The target is a muconolactone isomerase domain-containing protein from Rhodobacterales.

Target sequence: MQMLCQIDTPDYASWKTAFDDDYEERMQAGLSQLQIWRDADHGSTVLVLFEVNDRKRAEAWIAKEQGFGGAMTCTFLETV

Starting nanobody, numbered sequentially along the chain: EVQLVESGGGLVQAGDSLRLSCTASGRTSSGYIMAWFRQAPGKEREFVSVIKWSSGKTDYADSVRGRFSISADSAKNTVYLQMNSLKPEDTAVYYCAVLTSTEVDDIKDPSEYDHWGQGTQVTVSS

Predicted starting complex, target first:
């Protein structure tokens, strides 16, 4: 199962530093980063694709991240 | 086991500043969350501010945004709450709390927090 998260941030460098600092927390949530992109037309938009190894822990991680007022939305994905 | 000790409370006048400290011992993970809550007489505990230890991300209740600032000193295992432009309505017992659970719905809900300090009184007179 995968999850695609969209993050809107005016400062990519600061966002990326904080994101990298949270690596161990995401691993404990069962999230493995598969890919990261910036929107080619909207440079304030970041997309991250995760492998999801524990959906309940991923949902808790999303709730934690949204509690800090960041603009993050996530969609859980099934292969079809 | 995490233990929390608050300090820095006191009696001040409106417009003054005060800095609260919360020292943690027995830190359990790199990604845990620490928060300040407060409880005025006859009211329920309310969220004040939160910090994620690993990345330094923060948020604030609307009633304190722009006046209060939360920070952390990892070398001292201490979180601070700098309270500026204090008002009489800020009068409360201030509690620090830590959230270590991996199953969470709302980090601003006090029922989510695993460990609590004893509280420190802040009184703001007009």
């Amino acid at each position: 199962m995968q999850m695609l998260c969209q993050i809107d941030t005016p400062d990519y460098a600061s966002w990326k530093t904080a994101f990298d600092d949270d690596y161990e927390e995401r691993m404990q949530a069962g999230l493995s980063q598969l890919q990261i992109w910036r929107d080619a037309d909207h440079g304030s938009t970041v997309l991250v694709l995760f492998e999801v190894n524990d959906r309940k822990r991923a949902e808790a991680w999303i709730a934690k991240e949204q509690g800090f007022g960041g603009a993050m939305t996530c969609t859980f994905l099934e292969t079809v | 086991e995490v233990q929390l000790v608050e300090s820095g409370g006191g009696l001040v006048q409106a417009g003054d500043s005060l800095r609260l400290s919360c020292t943690a011992s027995g830190r359990t993970s790199s990604g845990y969350i620490m928060a300040w809550f407060r409880q005025a007489p006859g009211k329920e505990r309310e969220f004040v501010s939160v910090i994620k230890w690993s990345s330094g991300k923060t948020d604030y209740a609307d009633s304190v945004r722009g006046r209060f600032s939360i920070s952390a000193d990892s070398a001292k295992n201490t979180v601070y709450l700098q309270m500026n432009s204090l008002k009489p309505e800020d009068t409360a017992v201030y509690y620090c709390a830590v959230l270590t659970s991996t199953e969470v719905d709302d980090i601003k809900d006090p029922s989510e927090y695993d460990h609590w300090g004893q509280g420190t009184q802040v009184t703001v007179s007009s």

Every structure and every change in binding here comes from computation, not experiment.

What happens when the nanobody takes V104L, I107Y and K108R together in CDR3?

Result: Computed binding drops sharply, and the starting design remains the incumbent. Originally V104 and I107 rest against the target's K64, with I107 also reaching G67 and F68, while K108 only grazes G67. The mutant has no reliable placement. Crowding is plausible, but no single swap can be blamed.

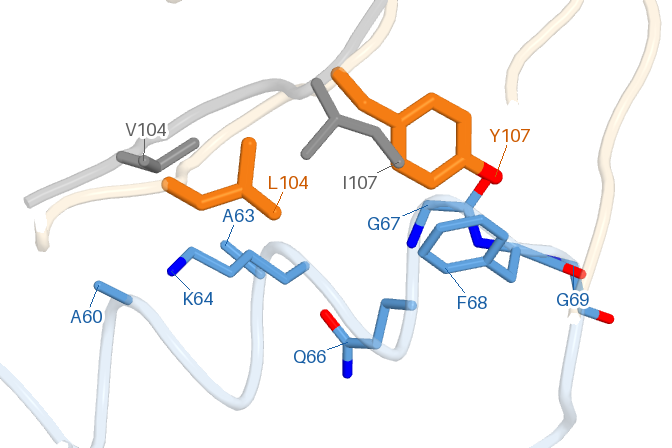
I107Y and V104L, overlaid on the earlier pose near target K64, G67 and F68, with old side chains gray, new ones orange and target residues blue. The close-ups each come from a single predicted structure, whose polar contacts are dashed; the text goes by what most predictions agree on, which may be fewer bonds.

What does K52A do in CDR2?

Result: The mutant is far less likely to bind, by the model. The binder's K52 forms salt bridges with the target's D22, E25 and E65 and lies against F68. Alanine offers neither charge nor reach, and no dependable complex emerges, suggesting that lysine anchors the binder in this acidic patch.

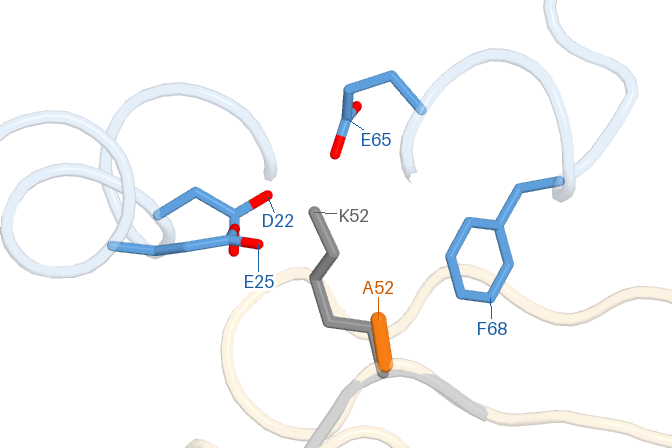
K52A, overlaid on the earlier pose near target D22, E25, E65 and F68.

How does S30L in CDR1 fare alongside S54D in CDR2?

Result: The pair is predicted to be severely damaging. The binder's S30 hardly reaches target E24, while S54 hydrogen-bonds to target D22. The mutant's position is uncertain. An aspartate among acidic residues may be repelled, although the leucine could also contribute.

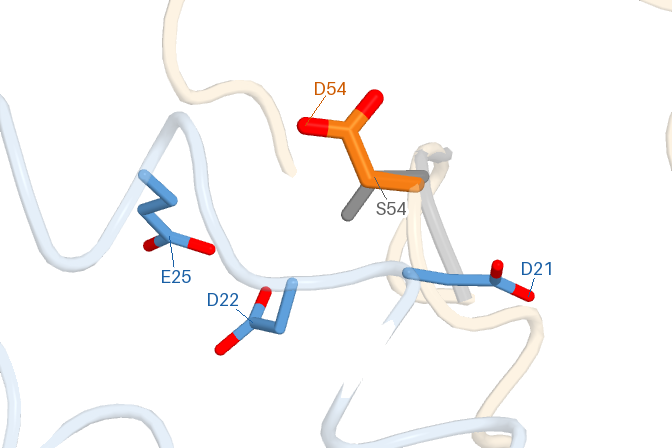
S54D beside target D21, D22 and E25.

What about I51L with K57I, both in CDR2?

Result: This is a much poorer predicted binder, with no trustworthy docking arrangement. The binder's I51 only brushes target F68, but K57 lies against that ring and pairs with D22 and E65. Losing its positive charge is the likelier cause, though the swaps are not separated.

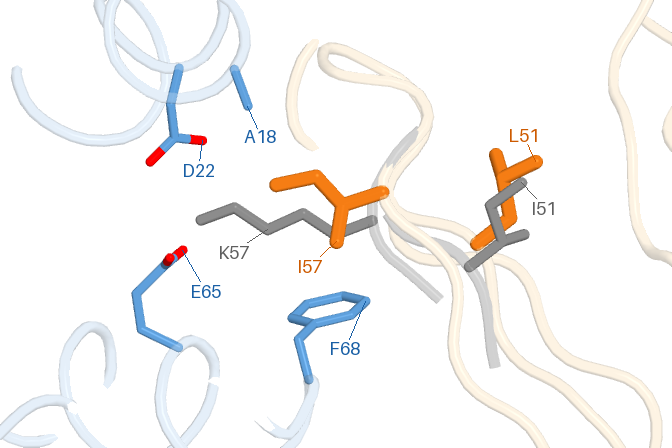
K57I and I51L near target A18, D22, E65 and F68.

What does V104W do on its own?

Result: It is expected to reduce affinity greatly. The binder's valine sits against target K64, whereas with tryptophan the model cannot settle on a complex. The large, rigid ring may not fit against this helix.

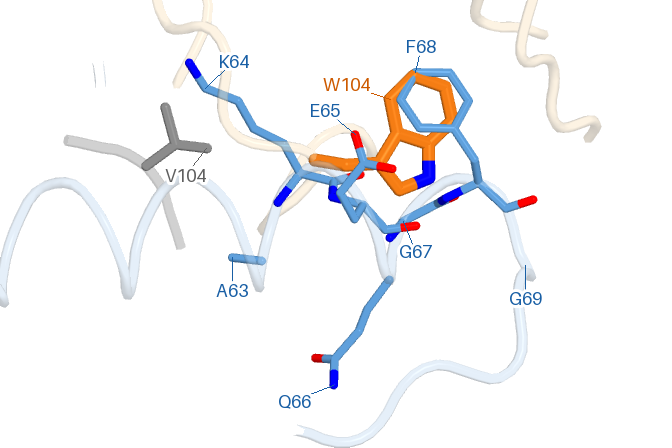
V104W, overlaid on the earlier pose near target K64 and its neighbours.

How do S54R and V104Q perform together?

Result: Computed binding goes up, and this mutant becomes the incumbent. Binder position 54 trades its hydrogen bond to target D22 for contact with D21 and a salt bridge to E24, a sensible match of charges. Q104 makes a backbone hydrogen bond with target K64. Nearby, the binder's T102, E103 and D105 gain contacts with Q28, K56 and A60 respectively. Neither swap can claim the gain alone.

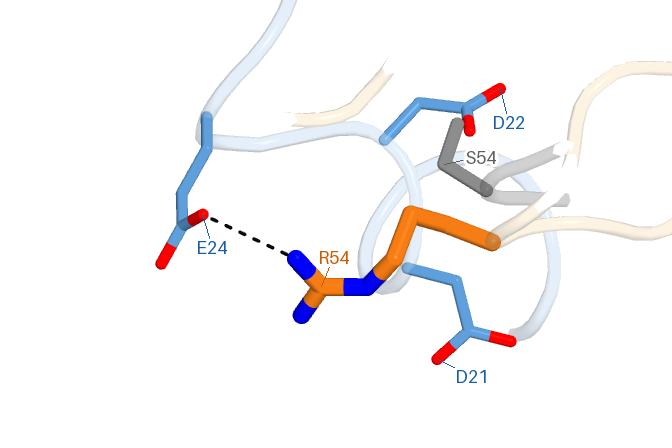
S54R beside target D21, D22 and E24.

Does Y32F, which removes a hydroxyl in CDR1, make a difference?

Result: It gives a better predicted binder and is carried forward. Tyrosine has no lasting target contact, but phenylalanine settles against the target's E24, E25 and Q28, even as binder E103 loses touch with K56. Without the hydroxyl, the ring may lie more easily along the carbon portions of these polar side chains.

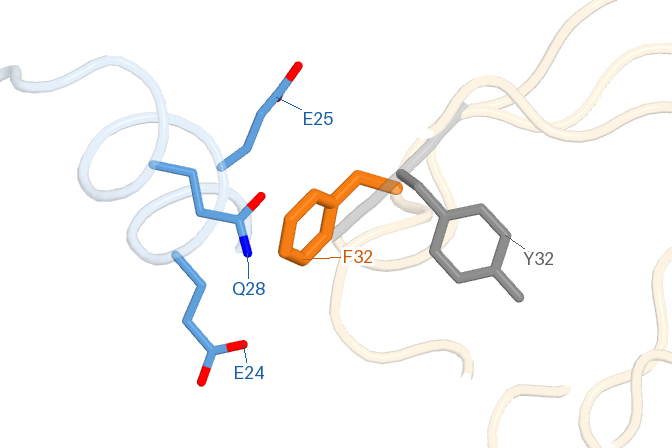
Y32F beside target E24, E25 and Q28.

And what follows from removing a hydroxyl in CDR2, with S55A?

Result: Computed binding falls steeply. The binder's S55 touches target A18 and hydrogen-bonds to D22 through both backbone and side chain; alanine keeps only the A18 contact. Binder K52 now leans on D22, but F32 loses Q28 and R54 loses its bridge to E24. The serine probably helps position the surrounding loops.

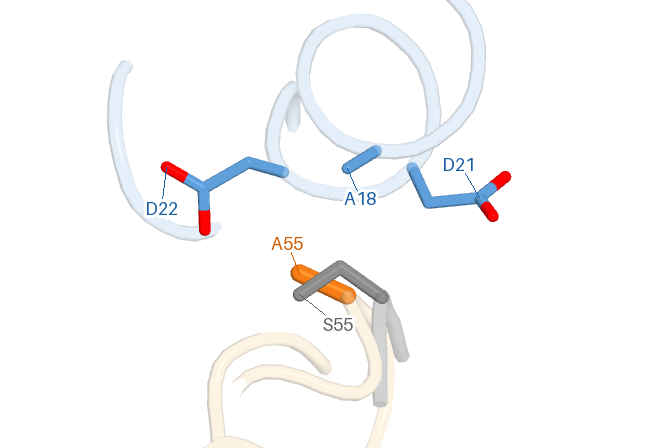
S55A beside target A18, D21 and D22.

What comes of combining K57R in CDR2 with T102P and E103L in CDR3?

Result: The combination is predicted to be advantageous and takes over as incumbent. The binder's new arginine preserves the salt bridge to target E65 and the contact with F68. P102 stays against Q28 and the target's own R57, giving up threonine's hydrogen bond to the latter. L103 lies along target K56 and R57, whose long carbon stems may suit leucine. Binder S30 and T100 gain backbone hydrogen bonds with Q28, while D105 loses A63. Each swap's share is unknown.

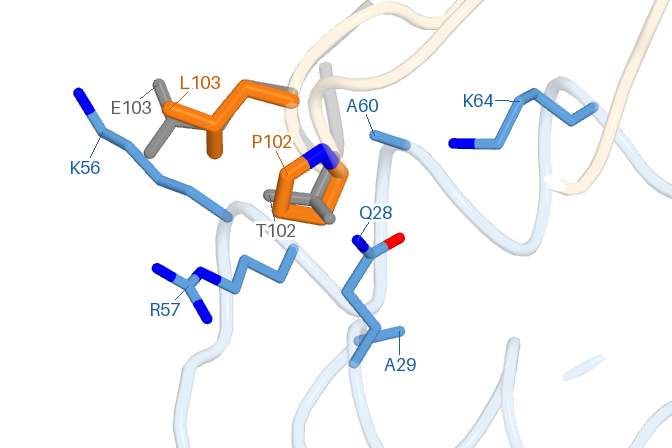
T102P and E103L near target Q28, K56 and R57.

Where do V50T and I51R lead in CDR2?

Result: The mutant is less likely to bind, by the model. Binder position 50 still meets target F68, and 51 still only skims it. Elsewhere, the S30 and T100 bonds to target Q28 disappear, as does K52's close fit against E25. Threonine may suit the aromatic ring less than valine, but the local contacts explain little.

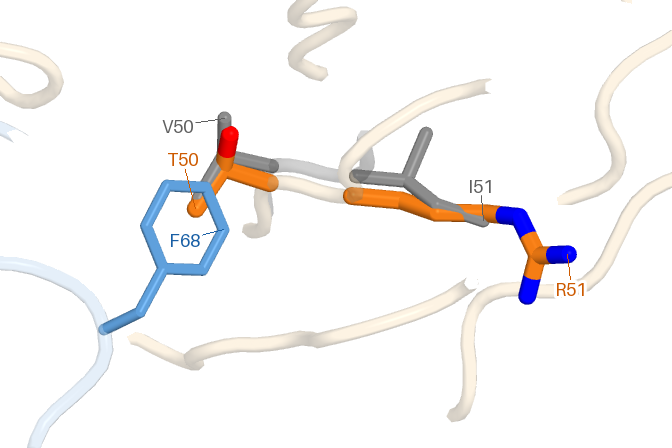
V50T and I51R near target F68.

What is the effect of T58S in CDR2 with D105Y in CDR3?

Result: These swaps are expected to enhance affinity, and both are kept. Binder position 58 remains marginal to target F68. Where D105 touches only target A60, tyrosine spreads across E59, A60 and A63, and binder K108 gains a hydrogen bond to the G67 backbone. A ring covering small alanines is an attractive explanation, though it is not tested alone.

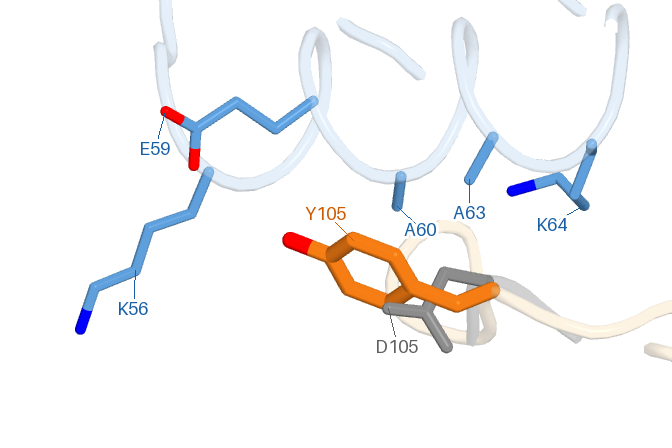
D105Y near target E59, A60 and A63.

How does I107E change matters in CDR3?

Result: It is predicted to be highly damaging, leaving no credible placement. The binder's isoleucine nestles against target K64, G67 and F68. Glutamate might seem a partner for the lysine, but it would probably bury a charge in a largely nonpolar contact.

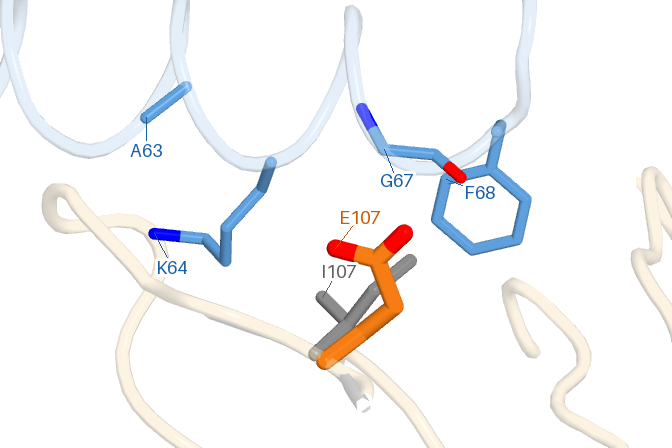
I107E, overlaid on the earlier pose near target K64, G67 and F68.

What if the incumbent takes F32Y and S55T?

Result: A far poorer predicted binder emerges. The restored tyrosine loses the ring's contacts with target E24, E25 and Q28. Threonine touches A18, D21 and D22 but, despite its hydroxyl, lacks serine's hydrogen bonds. Binder K52 gains a bridge to D22, and binder R57 loses A18 while bonding to the E65 backbone. Both swaps remove contacts, so either could be responsible.

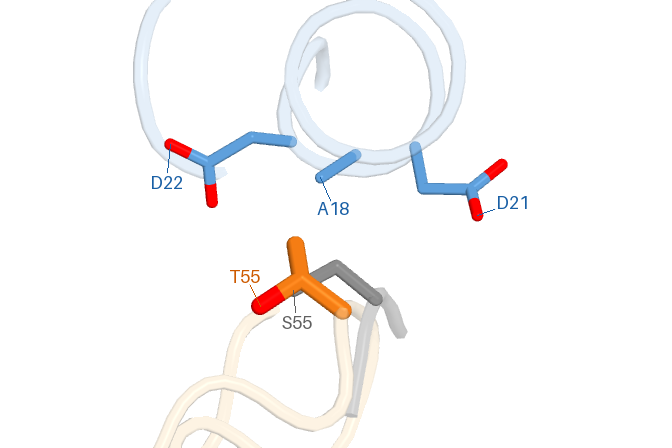
S55T beside target A18, D21 and D22.

What do R54S and S55N do side by side?

Result: Computed binding goes down a long way. Binder S54 recovers its hydrogen bond to target D22 but forfeits D21 and E24. N55 bonds to the A18 backbone instead of D22. Although binder K52 and R57 gain bonds, F32 loses its hold on E24, E25 and Q28, suggesting that the disturbance spreads to CDR1.

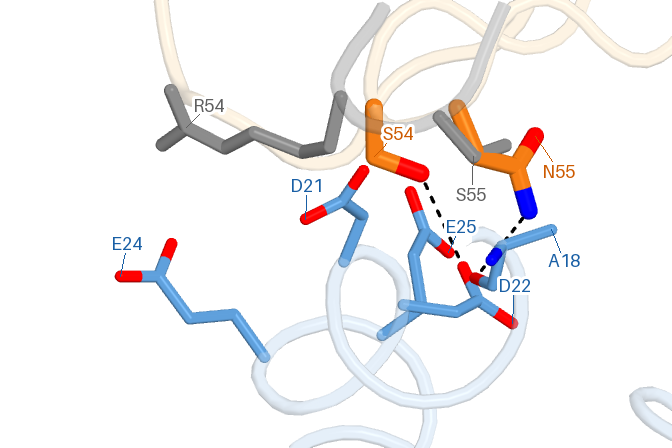
S55N and R54S near target A18, D21, D22 and E24.

How does the nanobody respond to F32D with P102S?

Result: Affinity is expected to fall substantially. Binder D32 makes no stable contact, perhaps repelled by target E24 and E25. S102 hydrogen-bonds to target R57 but lacks proline's fit against it and Q28. Binder K52 and Y105 gain bonds, while S55 loses its backbone bond to D22 and L103 leaves K56. The swaps' effects cannot be disentangled.

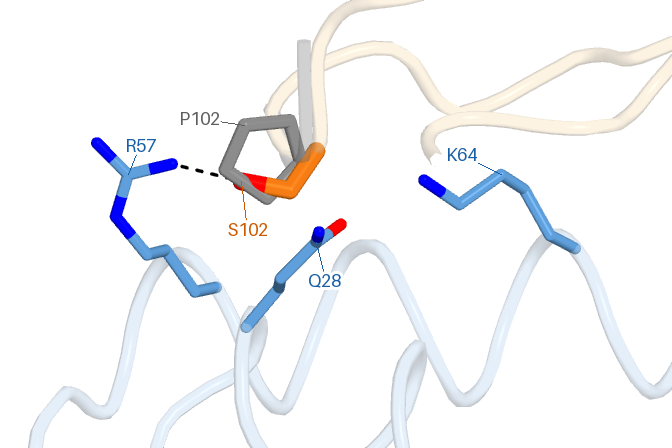
P102S near target Q28, R57 and K64.

What happens with V50A in CDR2 and T100I in CDR3?

Result: By the model, binding becomes much less likely. Binder A50 still touches target F68, and position 100 goes from slight contact with Q28 to nothing steady. Binder K52 gains D22 and D59 gains G67, but Y105 loses E59 and K108 loses its bond to G67. Alanine may support F68 less well, though these contacts do not clearly explain so large a drop.

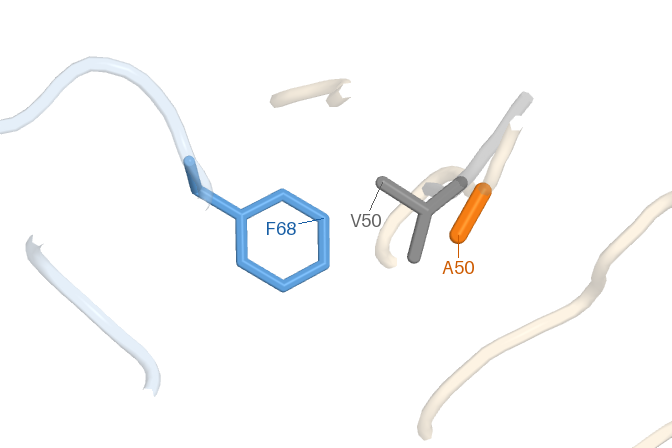
V50A beside target F68.

What is the outcome of S58T with Q104I?

Result: This is a poorer predicted binder than the incumbent. Binder position 58 stays peripheral to target F68, and I104 retains the backbone hydrogen bond with K64. Binder Y105 gains a bond to the K56 backbone, while K108 loses its bond to G67. That loss may matter, but the contacts at the swapped positions offer no explanation.

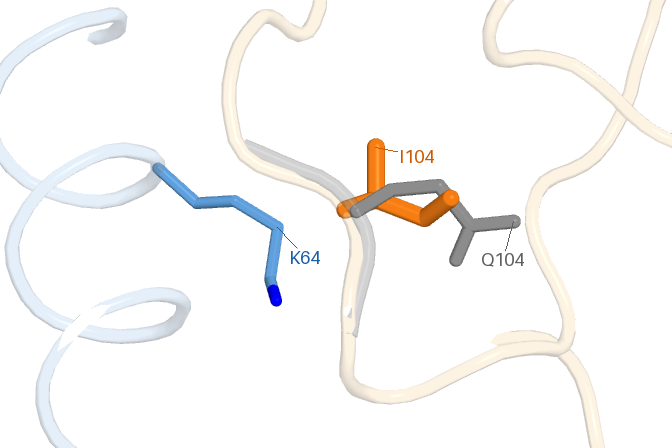
Q104I beside target K64.

The best design overall is therefore the incumbent formed by adding T58S and D105Y. It also carries Y32F, S54R, K57R, T102P, E103L and V104Q, and is a far better predicted binder than the start, with a confidently modelled interface.

Final sequence: EVQLVESGGGLVQAGDSLRLSCTASGRTSSGFIMAWFRQAPGKEREFVSVIKWRSGRSDYADSVRGRFSISADSAKNTVYLQMNSLKPEDTAVYYCAVLTSPLQYDIKDPSEYDHWGQGTQVTVSS

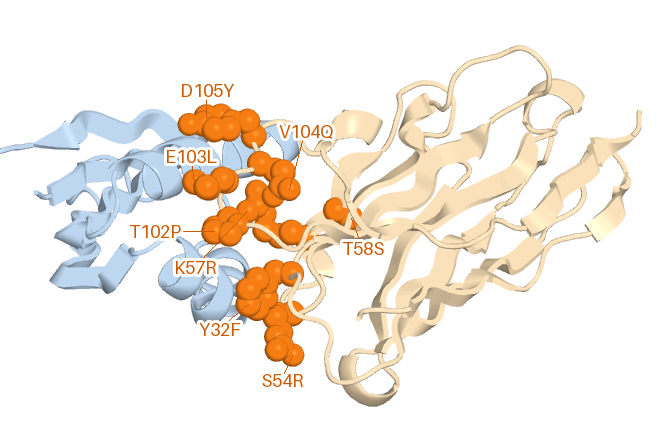
The final complex, with the target pale blue, the binder pale orange and side chains that differ from the start as orange spheres.

What, then, does this target want from a binder? The predictions favor positive side chains in CDR2 facing its acidic residues: K52 for E25 and E65, R54 for E24, and arginine or lysine at 57 for E65. They also favor serine at binder position 55, hydrogen-bonded to target D22.

Around these polar contacts they favor nonpolar surfaces, with F32 against the target's E24, E25 and Q28, and V50 and I107 against F68. In CDR3, P102, L103, Q104 and Y105 fit along the target helix from K56 to K64, though each arrives alongside other swaps.

The clearest things to avoid in the binder, by the model, are alanine at 52 or 55, tryptophan at 104, glutamate at 107 and tyrosine in place of F32. Combined swaps also caution against aspartate at 32 or 54, losing the charge at 57, and replacing V50 or S55 even with a close relative.